Mutating a minibinder against an Aha1-like domain

The target is the Activator of Hsp90 ATPase homologue 1/2-like C-terminal domain-containing protein from Bacteroidota.

Target sequence: MKPGNLVATVLVGSPLDIVWKNWITPEDIKKWNIPFDNWCCPVVENEVKEGGRFFFRMETKDGREGFDHKGKYDEVIPLQYIKYTQDDGRKSVIEFQQIDRNTIVRESFEPEKLVPDEVQQEFCQSVLQRFKTYVEEKDEIAEQIKSG

Starting binder: MLTQEEIIELIRKAKEENEGGSAREIAEKLVDKITEDDLRPLMSHGSYPLAFFAELVLDVKRERR

Modelled complex:
């Protein structure tokens, strides 16, 4: 078993304050935090502060399968990073860094043992990519309104 | 038919057989060994990466039909 964290990174074409808000806001999380198009995230409770809890309900759209993703925030520095521990004890760090008008989002996490590391890496990268797409589509719409 | 432990062991063996392979390449090793009915409960196990993997295996199975 490999000790140490896995890392996924994405470059989001939006400023840091927009990226941060979309990462923490329950109504936005419901839209980007899904593994596939045939899933949904119908419930999000997200207390983004030290000692706060998060609870995301994940379900297939046909209602046959689902699970809860939950844990607590160990440390939150707005616009910089979030450290959290899932209920199974695995720790993660999410870092945010603005470069020009873009934002790097980097997630470093302890892998679970049930799933190959390669799958977990791809999973995390896939969710980050969905987040990137979600934020950039909203930002593109806002830019078109301003320039049109 | 297969227990959850048996499925997890199959996943572990597929990883060993695909050292350095992608998630999809690992899933391809499992397509003929795990049925859709065996995969579905993994989606409710509670592990987000495991649910992701189960869906990936299903995608590969459906592409080969």
């Amino acid at each position: 078993m490999k000790p140490g964290n896995l890392v996924a990174t994405v470059l989001v074409g939006s400023p840091l304050d927009i990226v941060w808000k979309n990462w923490i806001t329950p109504e936005d999380i419901k839209k980007w935090n899904i593994p596939f198009d045939n899933w949904c995230c119908p419930v999000v409770e997200n207390e983004v502060k030290e000692g706060g809890r998060f609870f995301f309900r994940m379900e297939t759209k046909d209602g046959r399968e689902g699970f809860d993703h939950k844990g607590k925030y160990d440390e939150v520095i707005p616009l910089q990073y979030i450290k959290y521990t899932q209920d199974d004890g695995r720790k993660s760090v999410i870092e945010f860094q603005q470069i020009d008008r873009n934002t790097i989002v980097r997630e470093s996490f302890e892998p679970e043992k049930l799933v190959p590391d390669e799958v977990q890496q791809e999973f995390c990268q896939s969710v980050l990519q969905r987040f990137k797409t979600y934020v950039e589509e909203k930002d593109e719409i806002a830019e078109q309104i301003k320039s049109g | 038919m297969l227990t959850q432990e048996e499925i997890i062991e199959l996943i572990r063996k597929a990883k060993e057989e695909n050292e350095g392979g992608s998630a999809r390449e690992i899933a391809e090793k499992l397509v003929d060994k795990i049925t859709e009915d065996d995969l579905r409960p993994l989606m409710s196990h509670g592990s987000y990466p495991l649910a992701f993997f189960a869906e990936l295996v299903l995608d590969v199975k459906r592409e080969r039909r």

All structures and binding effects here are computed predictions, and none is a measurement.

Mutant 1. Q: Do the binder mutations R40K and L50I affect predicted binding? A: Yes, they weaken it. In helix 3, K40 still touches target E65 and escapes the like-charge approach to target R64. In helix 4, I50 adds target E112 to V115, but binder Y48 loses target P35 and binder P49 loses target F123. Branched isoleucine may shift the helix, though neither mutation is isolated.

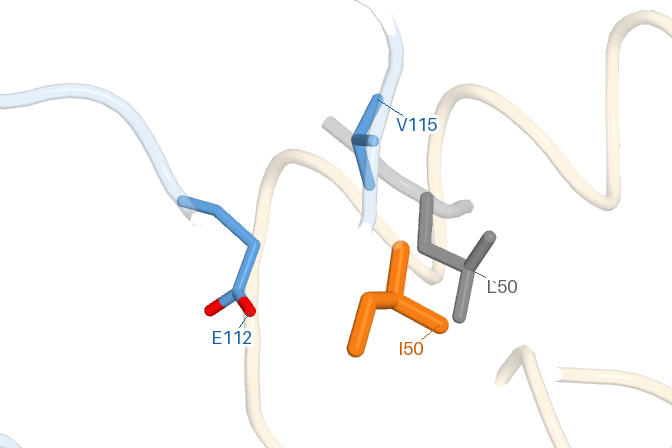
L50I beside target E112 and V115, with the old side chain gray, the new one orange and target residues blue. Throughout, dashed lines are the polar contacts of just the one model drawn; the text goes by what most predictions agree on, which may be fewer bonds.

Mutant 2. Q: Are A23P and F52Y harmful or helpful to the modelled complex? A: Helpful. In helix 2, P23 gives up a backbone hydrogen bond to target E122 but adds packing on E118. In helix 4, Y52 loses target S126, stays against F36, V119 and F123, and hydrogen-bonds to E122. Tyrosine plausibly suits a hydrophobic patch with an acidic rim. Both mutations enter the parent sequence, the best design so far.

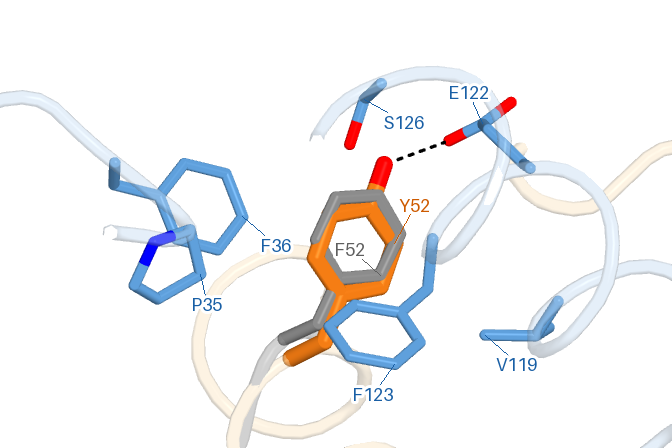
F52Y with target F36, V119, E122 and F123.

Mutant 3. Q: Is predicted binding increased, decreased or unchanged by E55F? A: Decreased. This helix 4 position still packs on target F36 and W39, but phenylalanine cannot make glutamate's hydrogen bonds to N38 and W39. The site appears to need a polar tip.

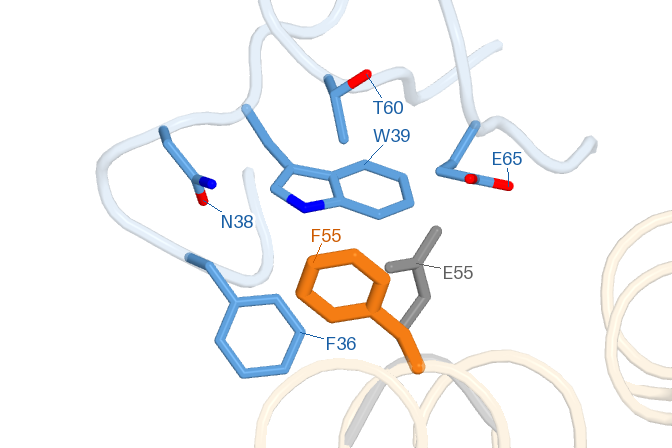
E55F near target F36, N38 and W39, with the old binder laid onto the new pose.

Mutant 4. Q: Are P49A and E55Q a predicted upgrade over the parent sequence? A: No, a sideways move, and neither is kept. In helix 4, the smaller A49 holds target V115 and Q120 but loses E112 and F123. Q55 preserves the hydrogen bonds to target N38 and W39, while packing only on F36. Opposing effects could be cancelling.

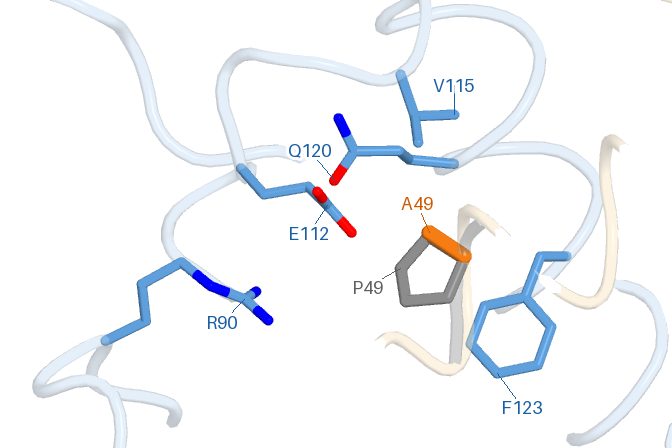
P49A with target E112, V115, Q120 and F123.

Mutant 5. Q: Does predicted binding go down after S44K and Y48N? A: Yes, steeply. In helix 3, S44 hydrogen-bonds to target E65 and the G66 backbone, whereas K44 finds no stable partner. In helix 4, Y48 covers target P35, M58, F67, H69 and F123; N48 retains only F67 and bonds to the D68 backbone. A small polar amide probably suits this largely hydrophobic surface poorly, although K44 may share the blame.

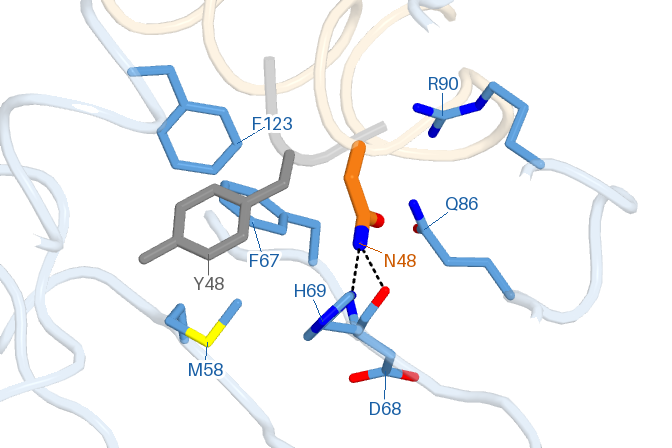
Y48N with target M58, F67, D68, H69 and F123.

Mutant 6. Q: Suppose G20N and P23A were present. Would the binder be expected to bind more poorly? A: Yes. Loop residue 20 loses its backbone hydrogen bond to target E118. A23 regains the bond to target E122 but stops packing on E118. A looser hold there may be responsible, despite a new salt bridge from binder K15 to E118.

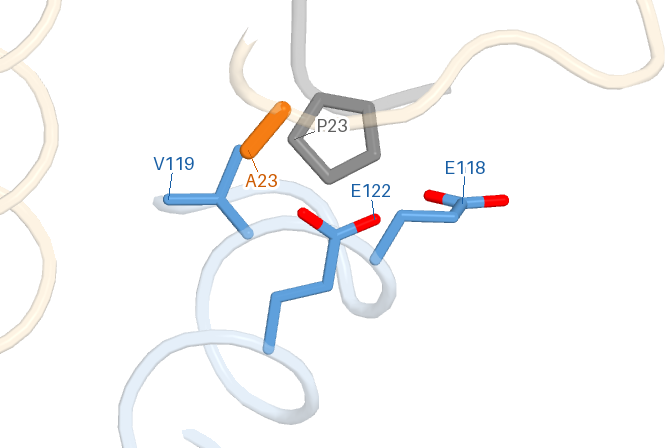
P23A with target E118, V119 and E122.

Mutant 7. Q: Does E55Q alone do anything to predicted binding? A: Yes, it strengthens it. Glutamine packs less on target W39 but keeps the F36 contact and the hydrogen bonds to N38 and W39. Shedding a charge may help beside these aromatics on an acidic face. By inference, P49A offsets this gain in mutant 4. E55Q joins the parent sequence.

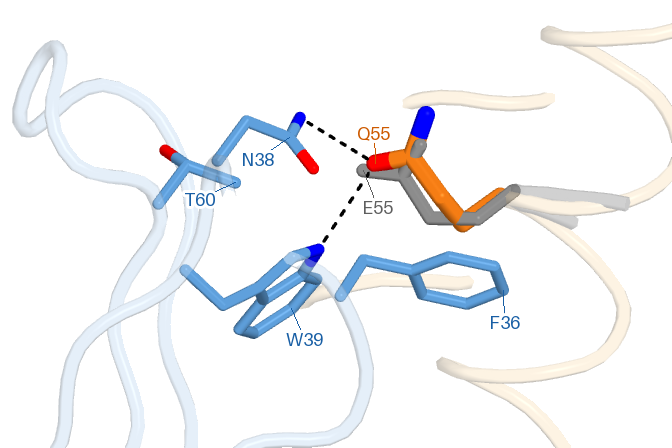
E55Q with target F36, N38 and W39.

Mutant 8. Q: Are Y48L and L50I predicted to harm or help the complex? A: They harm it greatly. L48 keeps target M58, F67, H69 and F123 but loses P35 and the hydrogen bond to N33. I50 again adds target E112, and binder P49 again loses target F123. Hydrophobicity at 48 is apparently no guarantee, though L50I, also present in mutant 1, is a suspect too.

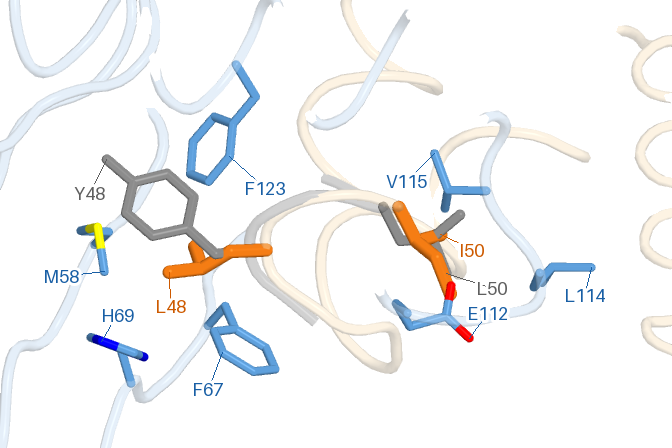
Y48L and L50I with target M58, F67, H69, E112, L114, V115 and F123.

Mutant 9. Q: How would you classify predicted binding with I11L and S44G: increased, decreased or unchanged? A: About unchanged, so the parent sequence stays. In helix 1, L11 only grazes target L114, on which I11 packs. G44 gives up the hydrogen bonds to target E65 and G66. Those bonds may be dispensable, or new contacts, such as binder K15 on target V115, may compensate.

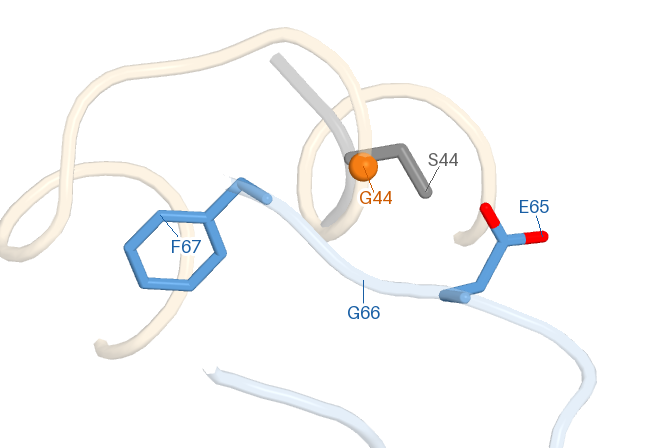
S44G with target E65, G66 and F67.

Mutant 10. Q: Are L50A and L56F an upgrade in predicted binding? A: No, a downgrade. A50 is too short to maintain leucine's packing on target L114 and V115. In helix 4, F56 now rests on target F36, but binder Y52 loses target E122, hydrogen bond included. Either loss could outweigh the gain.

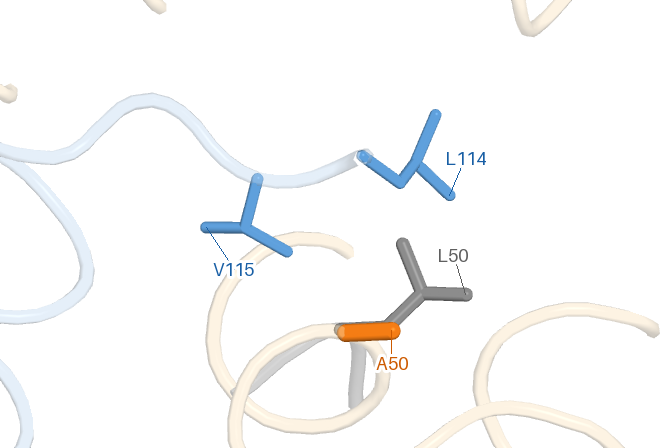
L50A with target L114 and V115.

Mutant 11. Q: Does binding fall in the model after Y52N? A: Yes, by a large margin. N52 touches target P35, F36 and F123 but loses V119 and the hydrogen bond to E122. Neighboring binder residues Y48 and P49 also lose packing. This single mutation suggests that a large ring at 52 anchors helix 4.

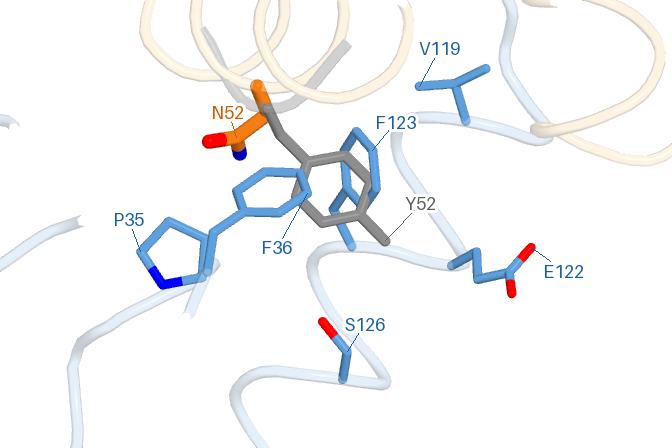
Y52N with target P35, F36, V119, E122 and F123.

Mutant 12. Q: Suppose the binder carried S47L and Y48P. Would it be a poorer binder in prediction? A: No, a better one. In the loop before helix 4, L47 packs on target E112, which serine only brushes. P48 retains just target F67 and F123, while binder K15 gains a hydrogen bond to the target V115 backbone. Tyrosine's broad footprint is therefore not essential. Proline may steady the start of the helix, though L47 could supply the gain. Both enter the parent sequence.

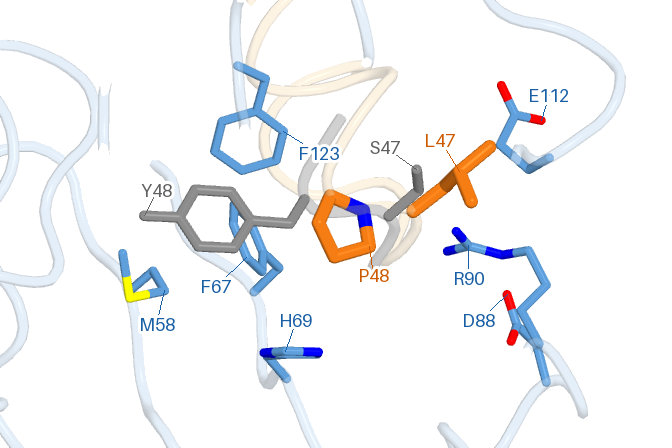
S47L and Y48P with target M58, F67, H69, E112 and F123.

Mutant 13. Q: Do G21Y and I34F change predicted binding at all? A: Yes, they strengthen it, and both join the parent sequence. Both sit in loops: residue 21 only skims target E118 before and after, and residue 34 has no lasting target contact. Binder K15 gains target K113, but other packing is lost, so the contacts do not explain the improvement.

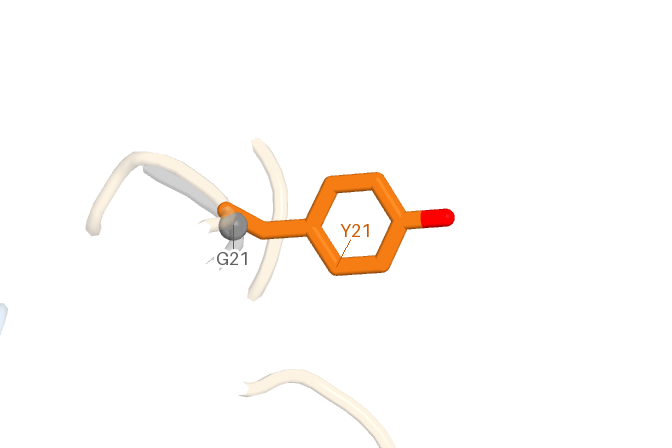
G21Y, with no target residue close enough to be drawn.

Mutant 14. Q: Are I11M and Y21H harmful or helpful in the modelled complex? A: Very harmful. Flexible M11 largely loses isoleucine's packing on target L114, and H21 stays at the fringe of target E118. Since I11L loosens the same contact in a neutral mutant, the contacts do not account for so large a drop.

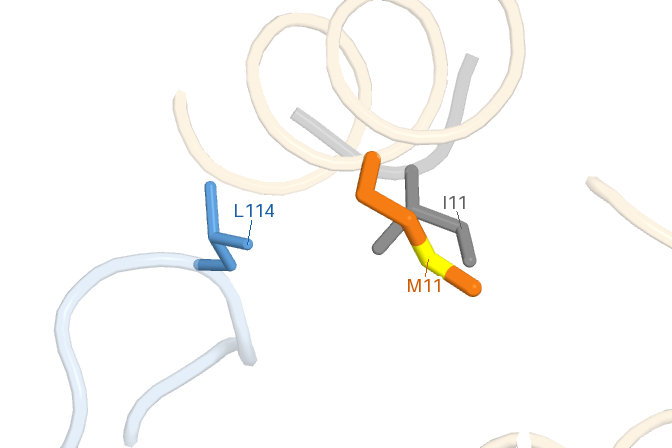
I11M beside target L114.

Mutant 15. Q: With N18S and M43E, is predicted binding increased, decreased or unchanged? A: Decreased. Loop residue S18 gains packing on target P116 and a hydrogen bond to E118, though binder G20 loses its own bond to E118. In helix 3, E43 leaves target W39 and sits against E65, and binder S44 loses its hydrogen bonds. Replacing methionine's hydrophobic contact with an acid beside an acid is a likely cost.

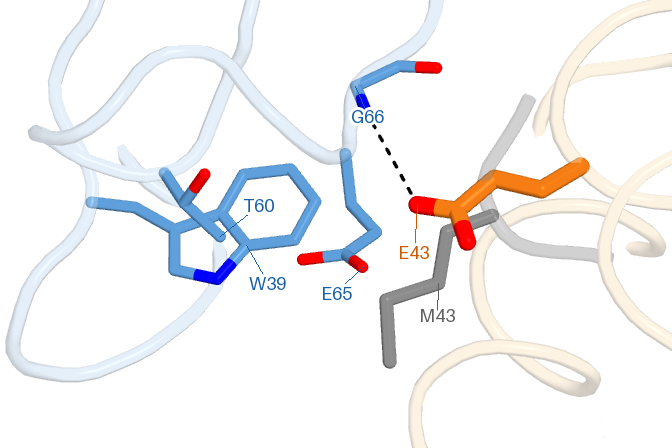
M43E with target W39, E65 and G66.

Mutant 16. Q: Are I8K and P23T a predicted upgrade over the parent sequence? A: No, a severe downgrade. In the parent sequence, I8 of helix 1 packs on target L114, and P23 on target E118, V119 and E122. Both replacements are more polar, which may spoil that packing, but the mutant cannot be placed reliably on the target, so its contacts are unknown.

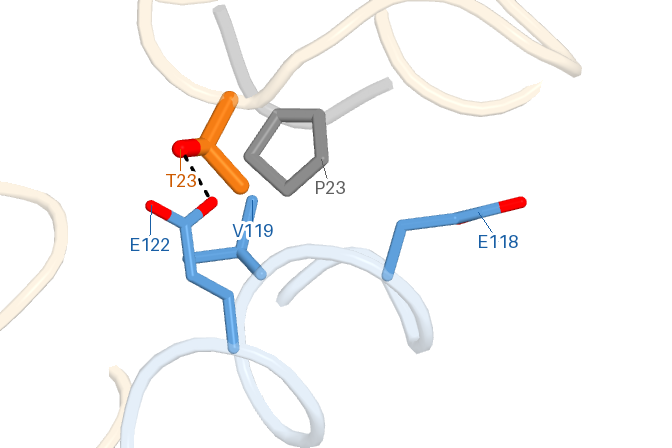
P23T with target E118, V119 and E122.

Mutant 17. Q: Does predicted binding drop after Y21Q and L56F? A: Yes. Q21, like tyrosine, hardly reaches target E118. F56 packs on target F36, while binder Y52 trades target V119 and the E122 hydrogen bond for W39 and F67. That bond also disappears in mutant 10, suggesting that the extra ring displaces Y52, though Y21Q may contribute.

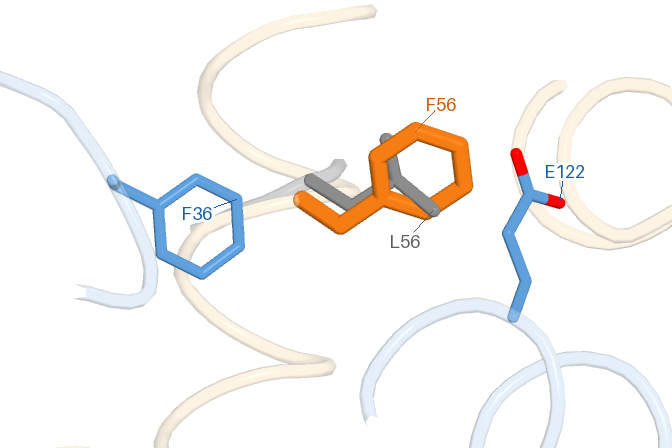
L56F with target F36 and E122.

The best design is mutant 13, carrying G21Y, A23P, I34F, S47L, Y48P, F52Y and E55Q. Its predicted binding is far better than the starting binder's, and its interface is modelled with confidence.

Final binder: MLTQEEIIELIRKAKEENEGYSPREIAEKLVDKFTEDDLRPLMSHGLPPLAYFAQLVLDVKRERR

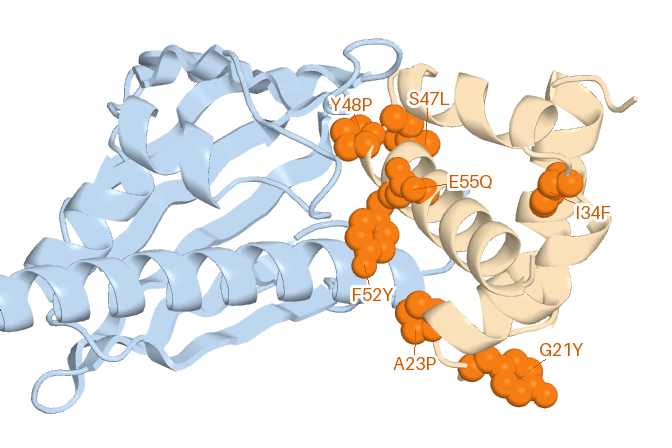
The final complex, with the target pale blue, the binder pale orange and side chains that differ from the start as orange spheres.

The predictions favor an interface built around binder helix 4. Position 52 needs a large aromatic against target F36, V119 and F123, with tyrosine also reaching E122. Position 55 does best with a neutral amide that hydrogen-bonds to target N38 and W39. Binder L47, P48, P49, L50 and F53 together cover target F67, F123 and the E112 to P116 loop. Around this core, the models favor nonpolar binder I8 and I11 on target L114, M43 on target W39, and P23 on target E118, V119 and E122, with binder G20 bonding to target E118. Binder Y21 and F34 are favored as a pair for unclear reasons.

The clearest things to avoid are asparagine at 52 and phenylalanine at 55. Paired mutations also argue, less decisively, against asparagine or leucine at 48, isoleucine or alanine at 50, phenylalanine at 56, an acid at 43, and polar replacements at 8 and 23.